# Designing a minibinder for a MafI family immunity protein

The target is a MafI family immunity protein from an unclassified Streptomyces.

Target sequence: MTVRLWNQTCDHLDAARAQLTGLPDIDLSATMEFLEHNELGLAFDCLVDLGDDLDLPLSFWQHLDRAAREMRLYSDALHKPHLTAADFCRHQLSAASERE

Starting binder: MIEELAKEYEEVKKELLKLPKRPGLFQALIEAMEEAIEYGLEDLVKELIEVSKEIIENKGEVTREIVIKAYRLREKVFKEAAKLAGIEYESFSQ

Structure prediction before any mutation:
């Protein structure tokens, strides 16, 4: 993964995180820790988990989908621990697309 | 012995599934414990059970430290399992 692609992925994850800022009962401290330490796969997992129960706009899932594509999280062979979160993100993206 | 840990896992899984809605964290812990049991990673099974019991004792409430520990343990399980399976694991931690 190139330096430019890492920066783009981090920007997408941070944009998704920003859409959760200020929401009641949402604790972003673990997500912020993972982003701060460049643990982008774990940050992705956290954001999907936090968004699971929320009615979030299409743009939230679009940012996560872009990050997942850039990190190749939809590939079984390389990124098994993130596949459940990635599959959920893909389903949420489809559902949000149909609503908007 | 892994068999005793697997029995303890089944009880912990039942308790986790009683907690409010299927949050991604609890599912991630269950998957990690199943993977660790499959590959005989006894020490990691024990650590995951301990984290899960702490969450259950707090009725599903988690601290920042518990969340970070749970996700890092899960990644460690999949890294070790991939090594045992002869599969390259790609980490997005730098």
């Amino acid at each position: 993964m190139t330096v430019r692609l890492w920066n783009q992925t981090c920007d997408h994850l941070d944009a998704a995180r920003a859409q959760l800022t200020g929401l009641p009962d949402i604790d972003l401290s673990a997500t912020m820790e993972f982003l701060e330490h460049n643990e982008l796969g774990l940050a992705f997992d956290c954001l999907v988990d936090l968004g699971d129960d929320l009615d979030l706009p299409l743009s939230f899932w679009q940012h996560l989908d872009r990050a997942a594509r850039e990190m190749r999280l939809y590939s079984d062979a390389l990124h098994k621990p993130h596949l459940t979160a990635a599959d959920f993100c893909r389903h949420q993206l489809s559902a949000a697309s149909e609503r908007e | 012995m892994i068999e005793e840990l697997a029995k303890e896992y089944e009880e912990v899984k039942k308790e986790l599934l009683k907690l409010p809605k299927r949050p991604g964290l609890f599912q991630a812990l269950i998957e990690a414990m199943e993977e660790a049991i499959e590959y005989g990673l006894e020490d990691l099974v024990k650590e995951l059970i301990e984290v899960s019991k702490e969450i259950i004792e707090n009725k599903g409430e988690v601290t920042r430290e518990i969340v970070i520990k749970a996700y890092r343990l899960r990644e460690k399980v999949f890294k070790e399992a991939a090594k045992l399976a002869g599969i390259e694991y790609e980490s997005f931690s730098q």

All structures and binding outcomes here are computed rather than measured.

## The binder's fourth helix and nearby loops

Problem, trial 1: How would you rate V67P + F78M for the binder's predicted binding?

Solution: Neutral, most likely, so the starting design remains the running best. In helix 4, P67 only grazes target A30, where valine packed. M78 keeps phenylalanine's contact with target P81 but loses K80. These small losses appear tolerable.

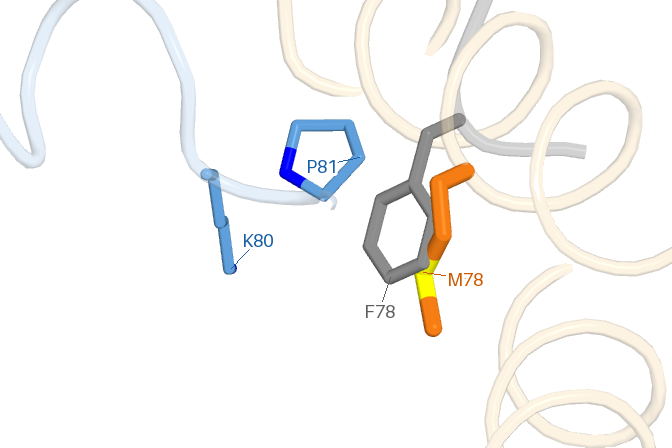
F78M near target K80 and P81, with the old side chain gray, the new one orange and target residues blue. Only one of the repeated predictions is pictured each time, with dashes for its possible hydrogen bonds; the text follows the consensus of the predictions, so the two can differ.

Problem, trial 2: My colleague expects R64W + R72M to bind more poorly than the running best. Do the predictions agree?

Solution: No, predicted binding is comparable, and neither change is kept. W64 adds target A30 to arginine's contact with S29. M72 gives up salt bridges to target E33 and E39, while binder R74 gains one to target D45. Gains and losses may cancel.

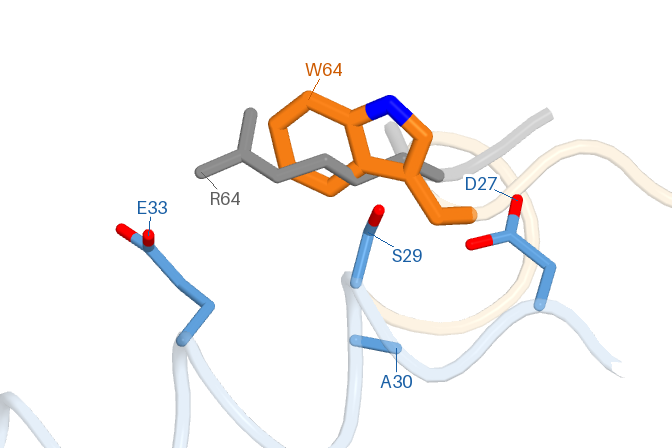
R64W beside target S29, A30 and E33.

Problem, trial 3: Would R64K + I68V + I87V help or hurt the modelled interaction?

Solution: Help, and all three enter the running best. K64 still touches target S29 and adds a salt bridge to E33. The smaller V68 retains target A30, E33 and F34, and V87, in the tail loop, now rests on target H79. Either new contact could contribute.

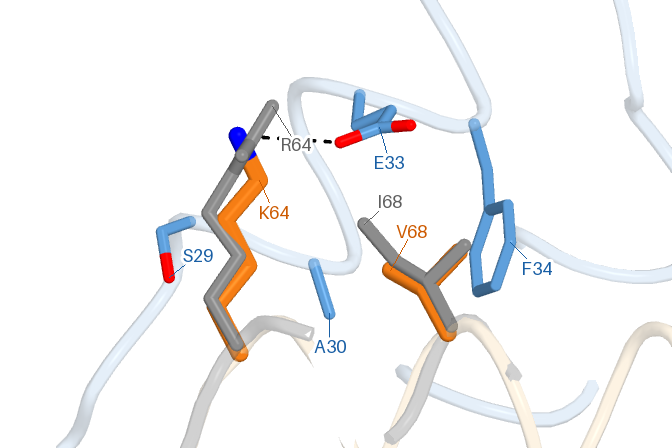
I68V and R64K against target S29, A30, E33 and F34.

Problem, trial 4: What is your forecast for R22M + F78R + V87I?

Solution: Harmful, most likely, so the set is dropped. M22 loses the loop's salt bridge to target D49, R78 no longer packs against target H79 and P81, and I87 leaves H79. Binder R74 and Y89 also lose contacts with P81, suggesting that this ring-rich patch prefers a nonpolar partner.

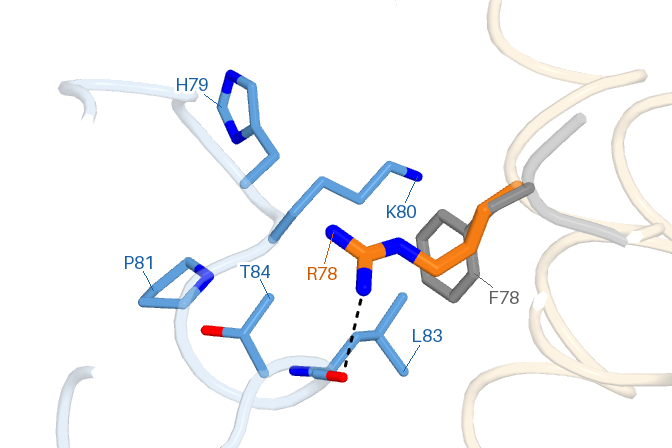
F78R near target H79, K80 and P81.

## The surface around target F34

Problem, trial 5: Is it true, as my colleague thinks, that Y71Q weakens predicted binding?

Solution: Yes, and tyrosine stays. Its ring lies across target F34, D45 and C46, whereas glutamine keeps only F34. Binder G24 also loses its backbone hydrogen bond to target D49. This isolated change suggests that position 71 needs a broad aromatic surface.

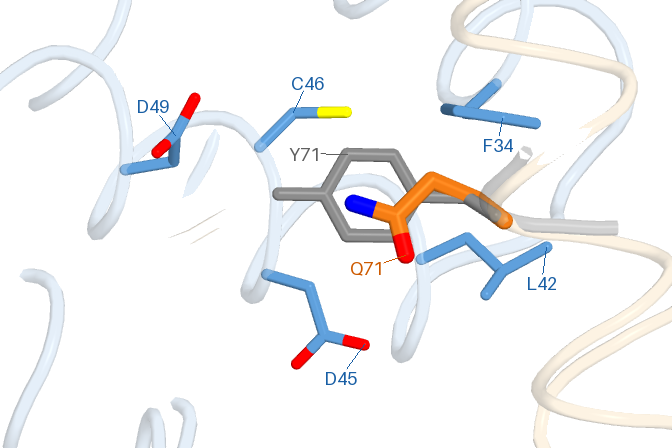
Y71Q facing target F34, D45 and C46.

Problem, trial 6: Would you expect Y71R + R72M to help or hurt?

Solution: Hurt badly: no reliable bound arrangement is predicted, and the pair is discarded. It removes the ring on target F34 and the salt bridges to E33 and E39. Since R72M was tolerated alongside R64W, the charge replacing the ring is the likelier cause.

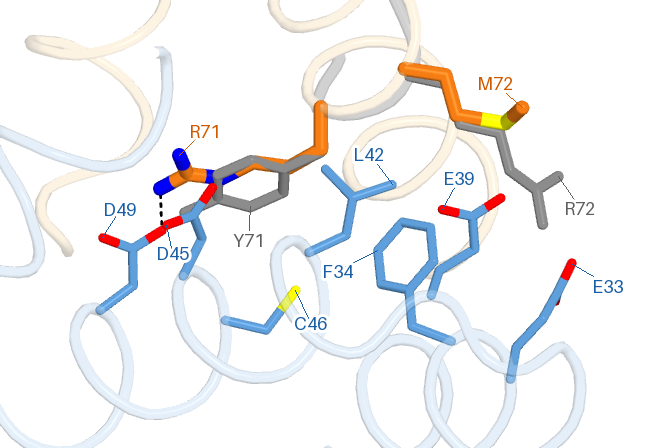
Y71R and R72M near target E33, F34, E39 and D45.

## Target D49, the helix face and the binder's tail

Problem, trial 7: How would you rate the computed effect of P23R + Q94N?

Solution: Beneficial, most likely, and both are carried forward. R23, like proline, only brushes target D49 and D52, while terminal N94 leaves target W6 to skim H37 and N38. These contacts hardly explain the gain, though neighbouring binder R22 now packs against target D49.

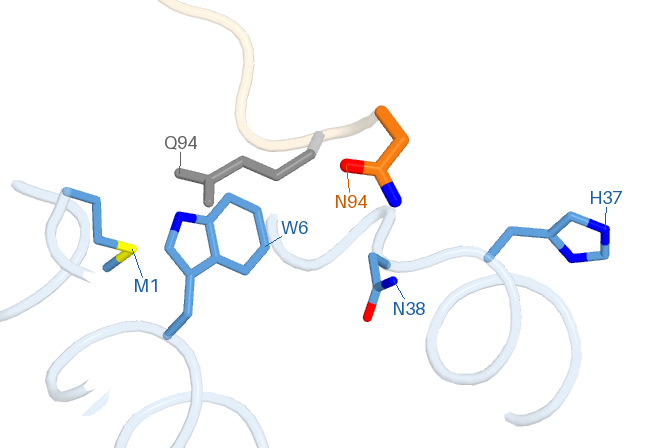
Q94N near target W6, H37 and N38.

Problem, trial 8: My colleague predicts that Y71R + R72G + V87L binds less well than the running best. Would you agree?

Solution: Your colleague is right: the prediction is far worse, with no dependable placement of the binder, so nothing is kept. Again the ring over target F34 and the salt bridges to E33 and E39 are removed. Flexible glycine may also weaken helix 4, and the effect of L87 cannot be separated.

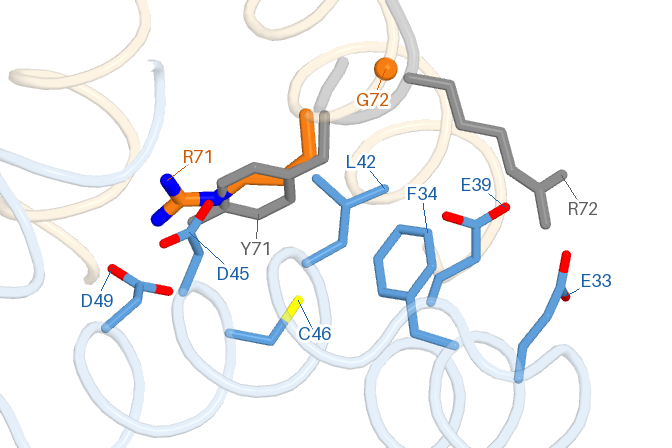
Y71R and R72G beside target E33, F34, E39 and C46.

Problem, trial 9: Would G24I help or hurt the predicted interaction?

Solution: Help, and it joins the running best. Glycine, early in helix 2, offered only a backbone hydrogen bond to target D49. Isoleucine preserves that bond and packs against target V48, D49, A85 and F88. The gain belongs to this change alone, probably because it covers a largely hydrophobic patch.

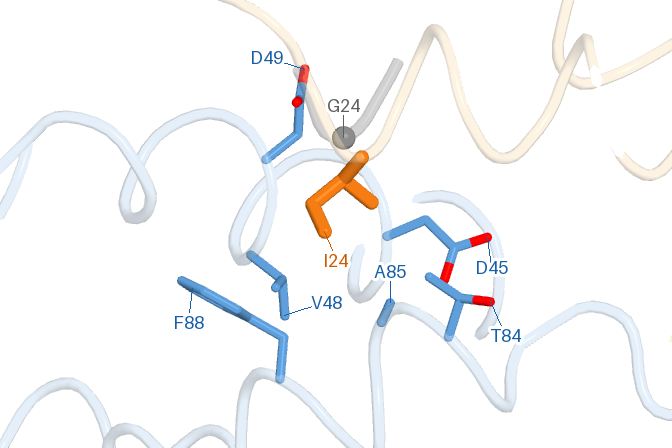
G24I among target V48, D49, A85 and F88.

Problem, trial 10: Rate I24G + K64R + N94Q as a modification to predicted binding.

Solution: Harmful, most likely, so these reversions are rejected. R64 keeps the salt bridge to target E33, and Q94 regains W6 and adds a backbone hydrogen bond to N38. G24, however, abandons the hydrophobic patch around target F88, which probably outweighs those additions.

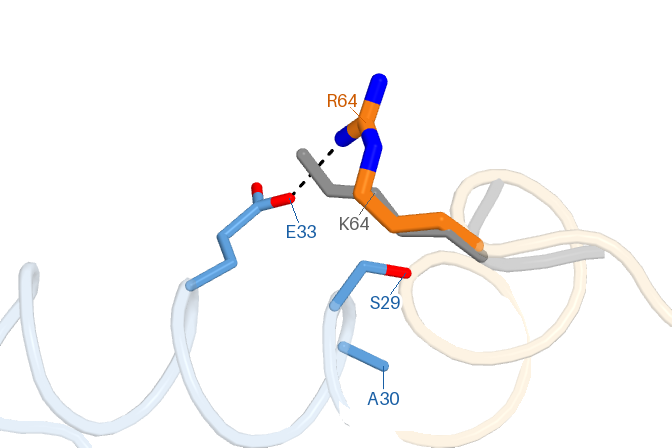
K64R beside target S29, A30 and E33.

## The acidic patches and the target's histidine loop

Problem, trial 11: Is my colleague right that Y39L + R72E + A81P lowers predicted affinity?

Solution: Yes, by a large margin, and the set is discarded. L39 loses tyrosine's packing on target H79. E72 puts negative charge where arginine paired with target E33 and E39, inviting repulsion. Binder P81 makes no lasting contact and may distort helix 4. All three could contribute.

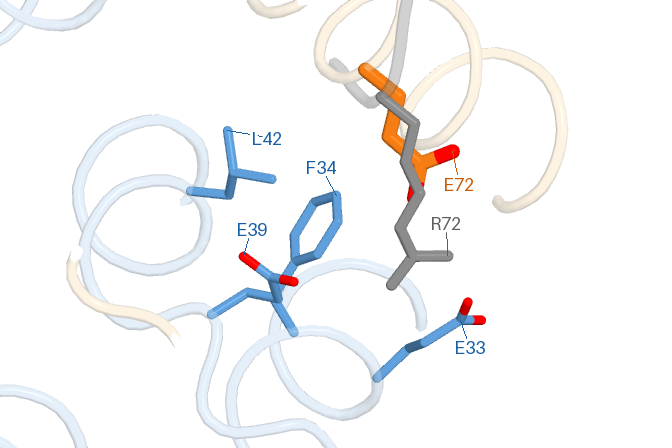
R72E near target E33, F34 and E39.

Problem, trial 12: In the model, would R22I + Y39L + R74Y help or hurt?

Solution: Hurt, so the running best stands. I22 loses target D49, and L39 again leaves target H79. Y74 packs against target P81 and H82 and hydrogen-bonds to the H82 backbone, but lacks arginine's salt bridge to D45. No single loss can be blamed.

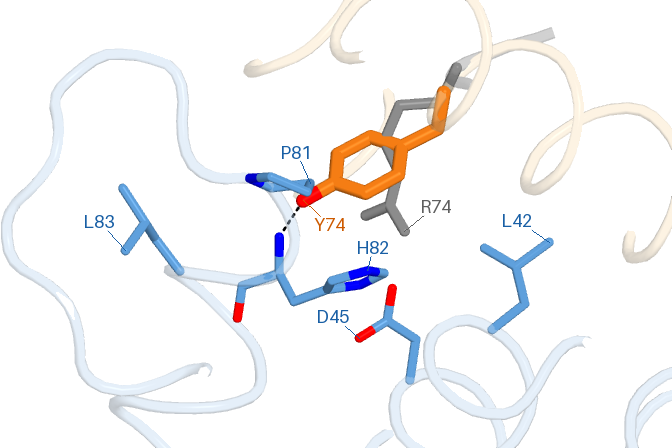
R74Y beside target D45, P81 and H82.

Problem, trial 13: How would you rate K21A + R72G + F78Y for computed binding?

Solution: Harmful, most likely, and none is retained. A21 pulls back from target D53, G72 forfeits the salt bridges to target E33 and E39, and Y78 holds target P81 but not H79. Methionine was tolerated at 72 without those bridges, so glycine's poor helix support may matter too.

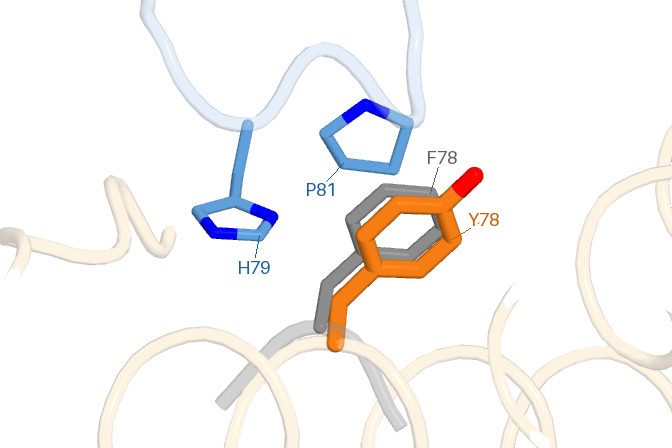
F78Y next to target H79 and P81.

Problem, trial 14: My colleague suspects that V67K binds more poorly in the model. What is your opinion?

Solution: Your colleague is right: predicted binding is far weaker, and valine stays. Lysine still packs on target A30, but binder R22 loses its hold on target D49. The contacts do not fully explain so large a drop. A long, charged side chain may fit poorly where compact valine and proline were accepted.

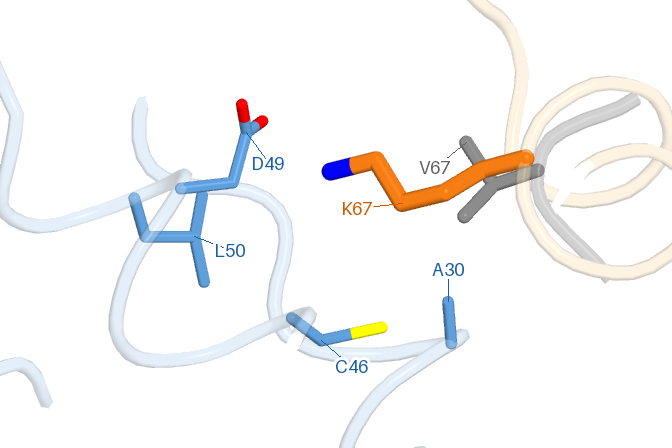
V67K near target A30, C46, D49 and L50.

Problem, trial 15: Is R22E + R74K + A81I predicted to help or hurt?

Solution: Hurt, so it is set aside. E22 loses target D49, plausibly through like-charge repulsion. K74 keeps the salt bridge to target D45 and the hydrogen bond to the P81 backbone, but loses P81 packing and the bond to H82. I81 finds no stable partner, where alanine grazed target H79.

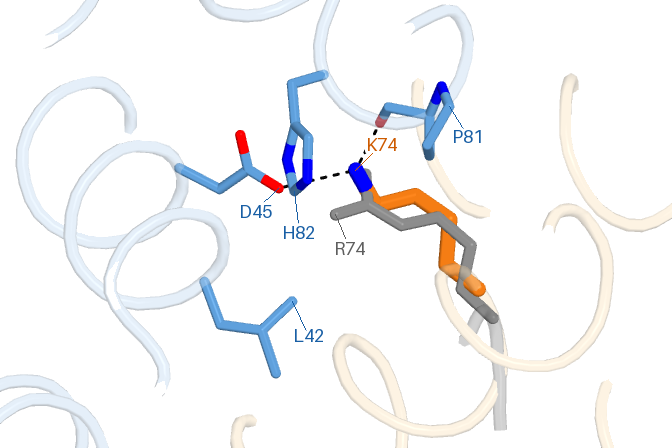
R74K near target D45, P81 and H82.

## The start of helix 2 and the tail's contacts

Problem, trial 16: What rating would you give L25A + N94H for modelled binding?

Solution: Very harmful, most likely, and both are dropped. H94 skims target H37 and N38 just as asparagine did. A25 touches target D49, but binder positions 24 and 25 both lose their backbone hydrogen bonds to it. Leucine may hold the start of helix 2 in position.

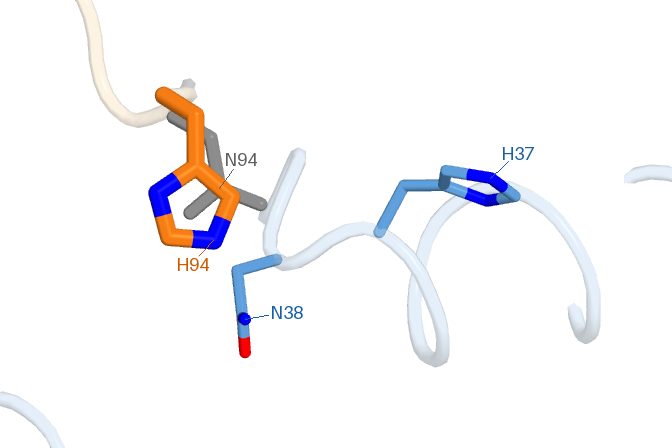
N94H beside target H37 and N38.

Problem, trial 17: Does Y71F + R74M + F92H bind more poorly than the running best, as my colleague expects?

Solution: No, it is predicted to bind more strongly and becomes the running best. F71 keeps a ring on target F34, D45 and C46, though it loses L42. M74 packs on target P81 without arginine's salt bridge or hydrogen bonds, so these appear dispensable. H92 loses target M1, retains L40, M71 and L73, and adds a hydrogen bond to the M71 backbone. The credit cannot be divided.

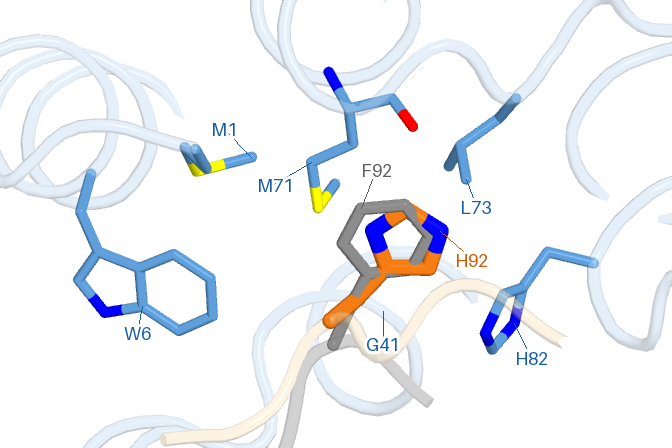
F92H near target M1, M71 and L73.

Problem, trial 18: Would R22N help or hurt the computed interaction?

Solution: Neither, really, so arginine stays. Asparagine still packs against target D49 and replaces the salt bridge with a hydrogen bond, while binder R23 adds a backbone bond to D49. A neutral polar partner seems sufficient.

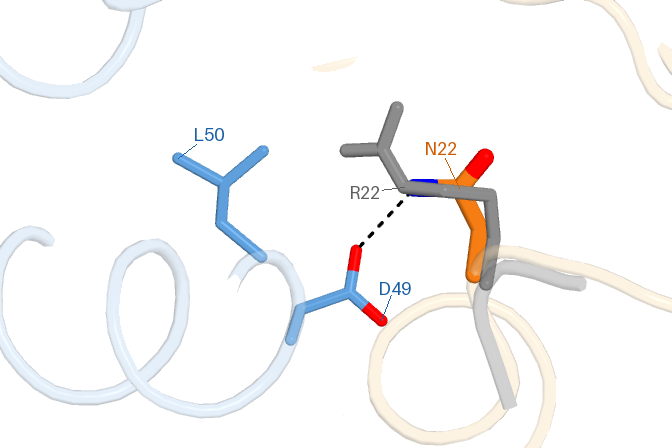
R22N beside target D49 and L50.

## What the target wants

The best design, from trial 17, carries P23R + G24I + R64K + I68V + Y71F + R74M + I87V + F92H + Q94N. It is predicted to bind far better than the start, with a confidently modelled interface.

Best binder: MIEELAKEYEEVKKELLKLPKRRILFQALIEAMEEAIEYGLEDLVKELIEVSKEIIENKGEVTKEIVVKAFRLMEKVFKEAAKLAGVEYESHSN

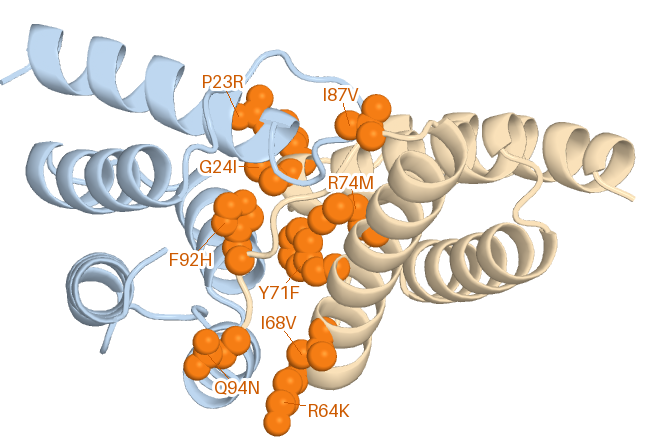
The final complex, with the target pale blue, the binder pale orange and side chains that differ from the start as orange spheres.

The predictions favor two packing anchors on the binder: an aromatic ring at 71 over target F34, D45 and C46, and a hydrophobe such as isoleucine at 24 against target V48, A85 and F88. Target D49 suits backbone hydrogen bonds from binder 24 and 25, plus a side-chain donor at 22.

Along helix 4, they favor compact nonpolar residues at 67 and 68 near target A30, and positive charges at 64 and 72 facing target E33 and E39. Binder Y39, M74 and F78 cover target H79 and P81, while H92 ties the tail to the backbones of target L40 and M71.

The predictions argue most directly against glutamine at 71 and lysine at 67. On evidence from combined changes, they also disfavor arginine at 71 or 78, acids at 22 or 72, glycine or proline at 72 and 81 respectively, and trimming binder L25 or Y39.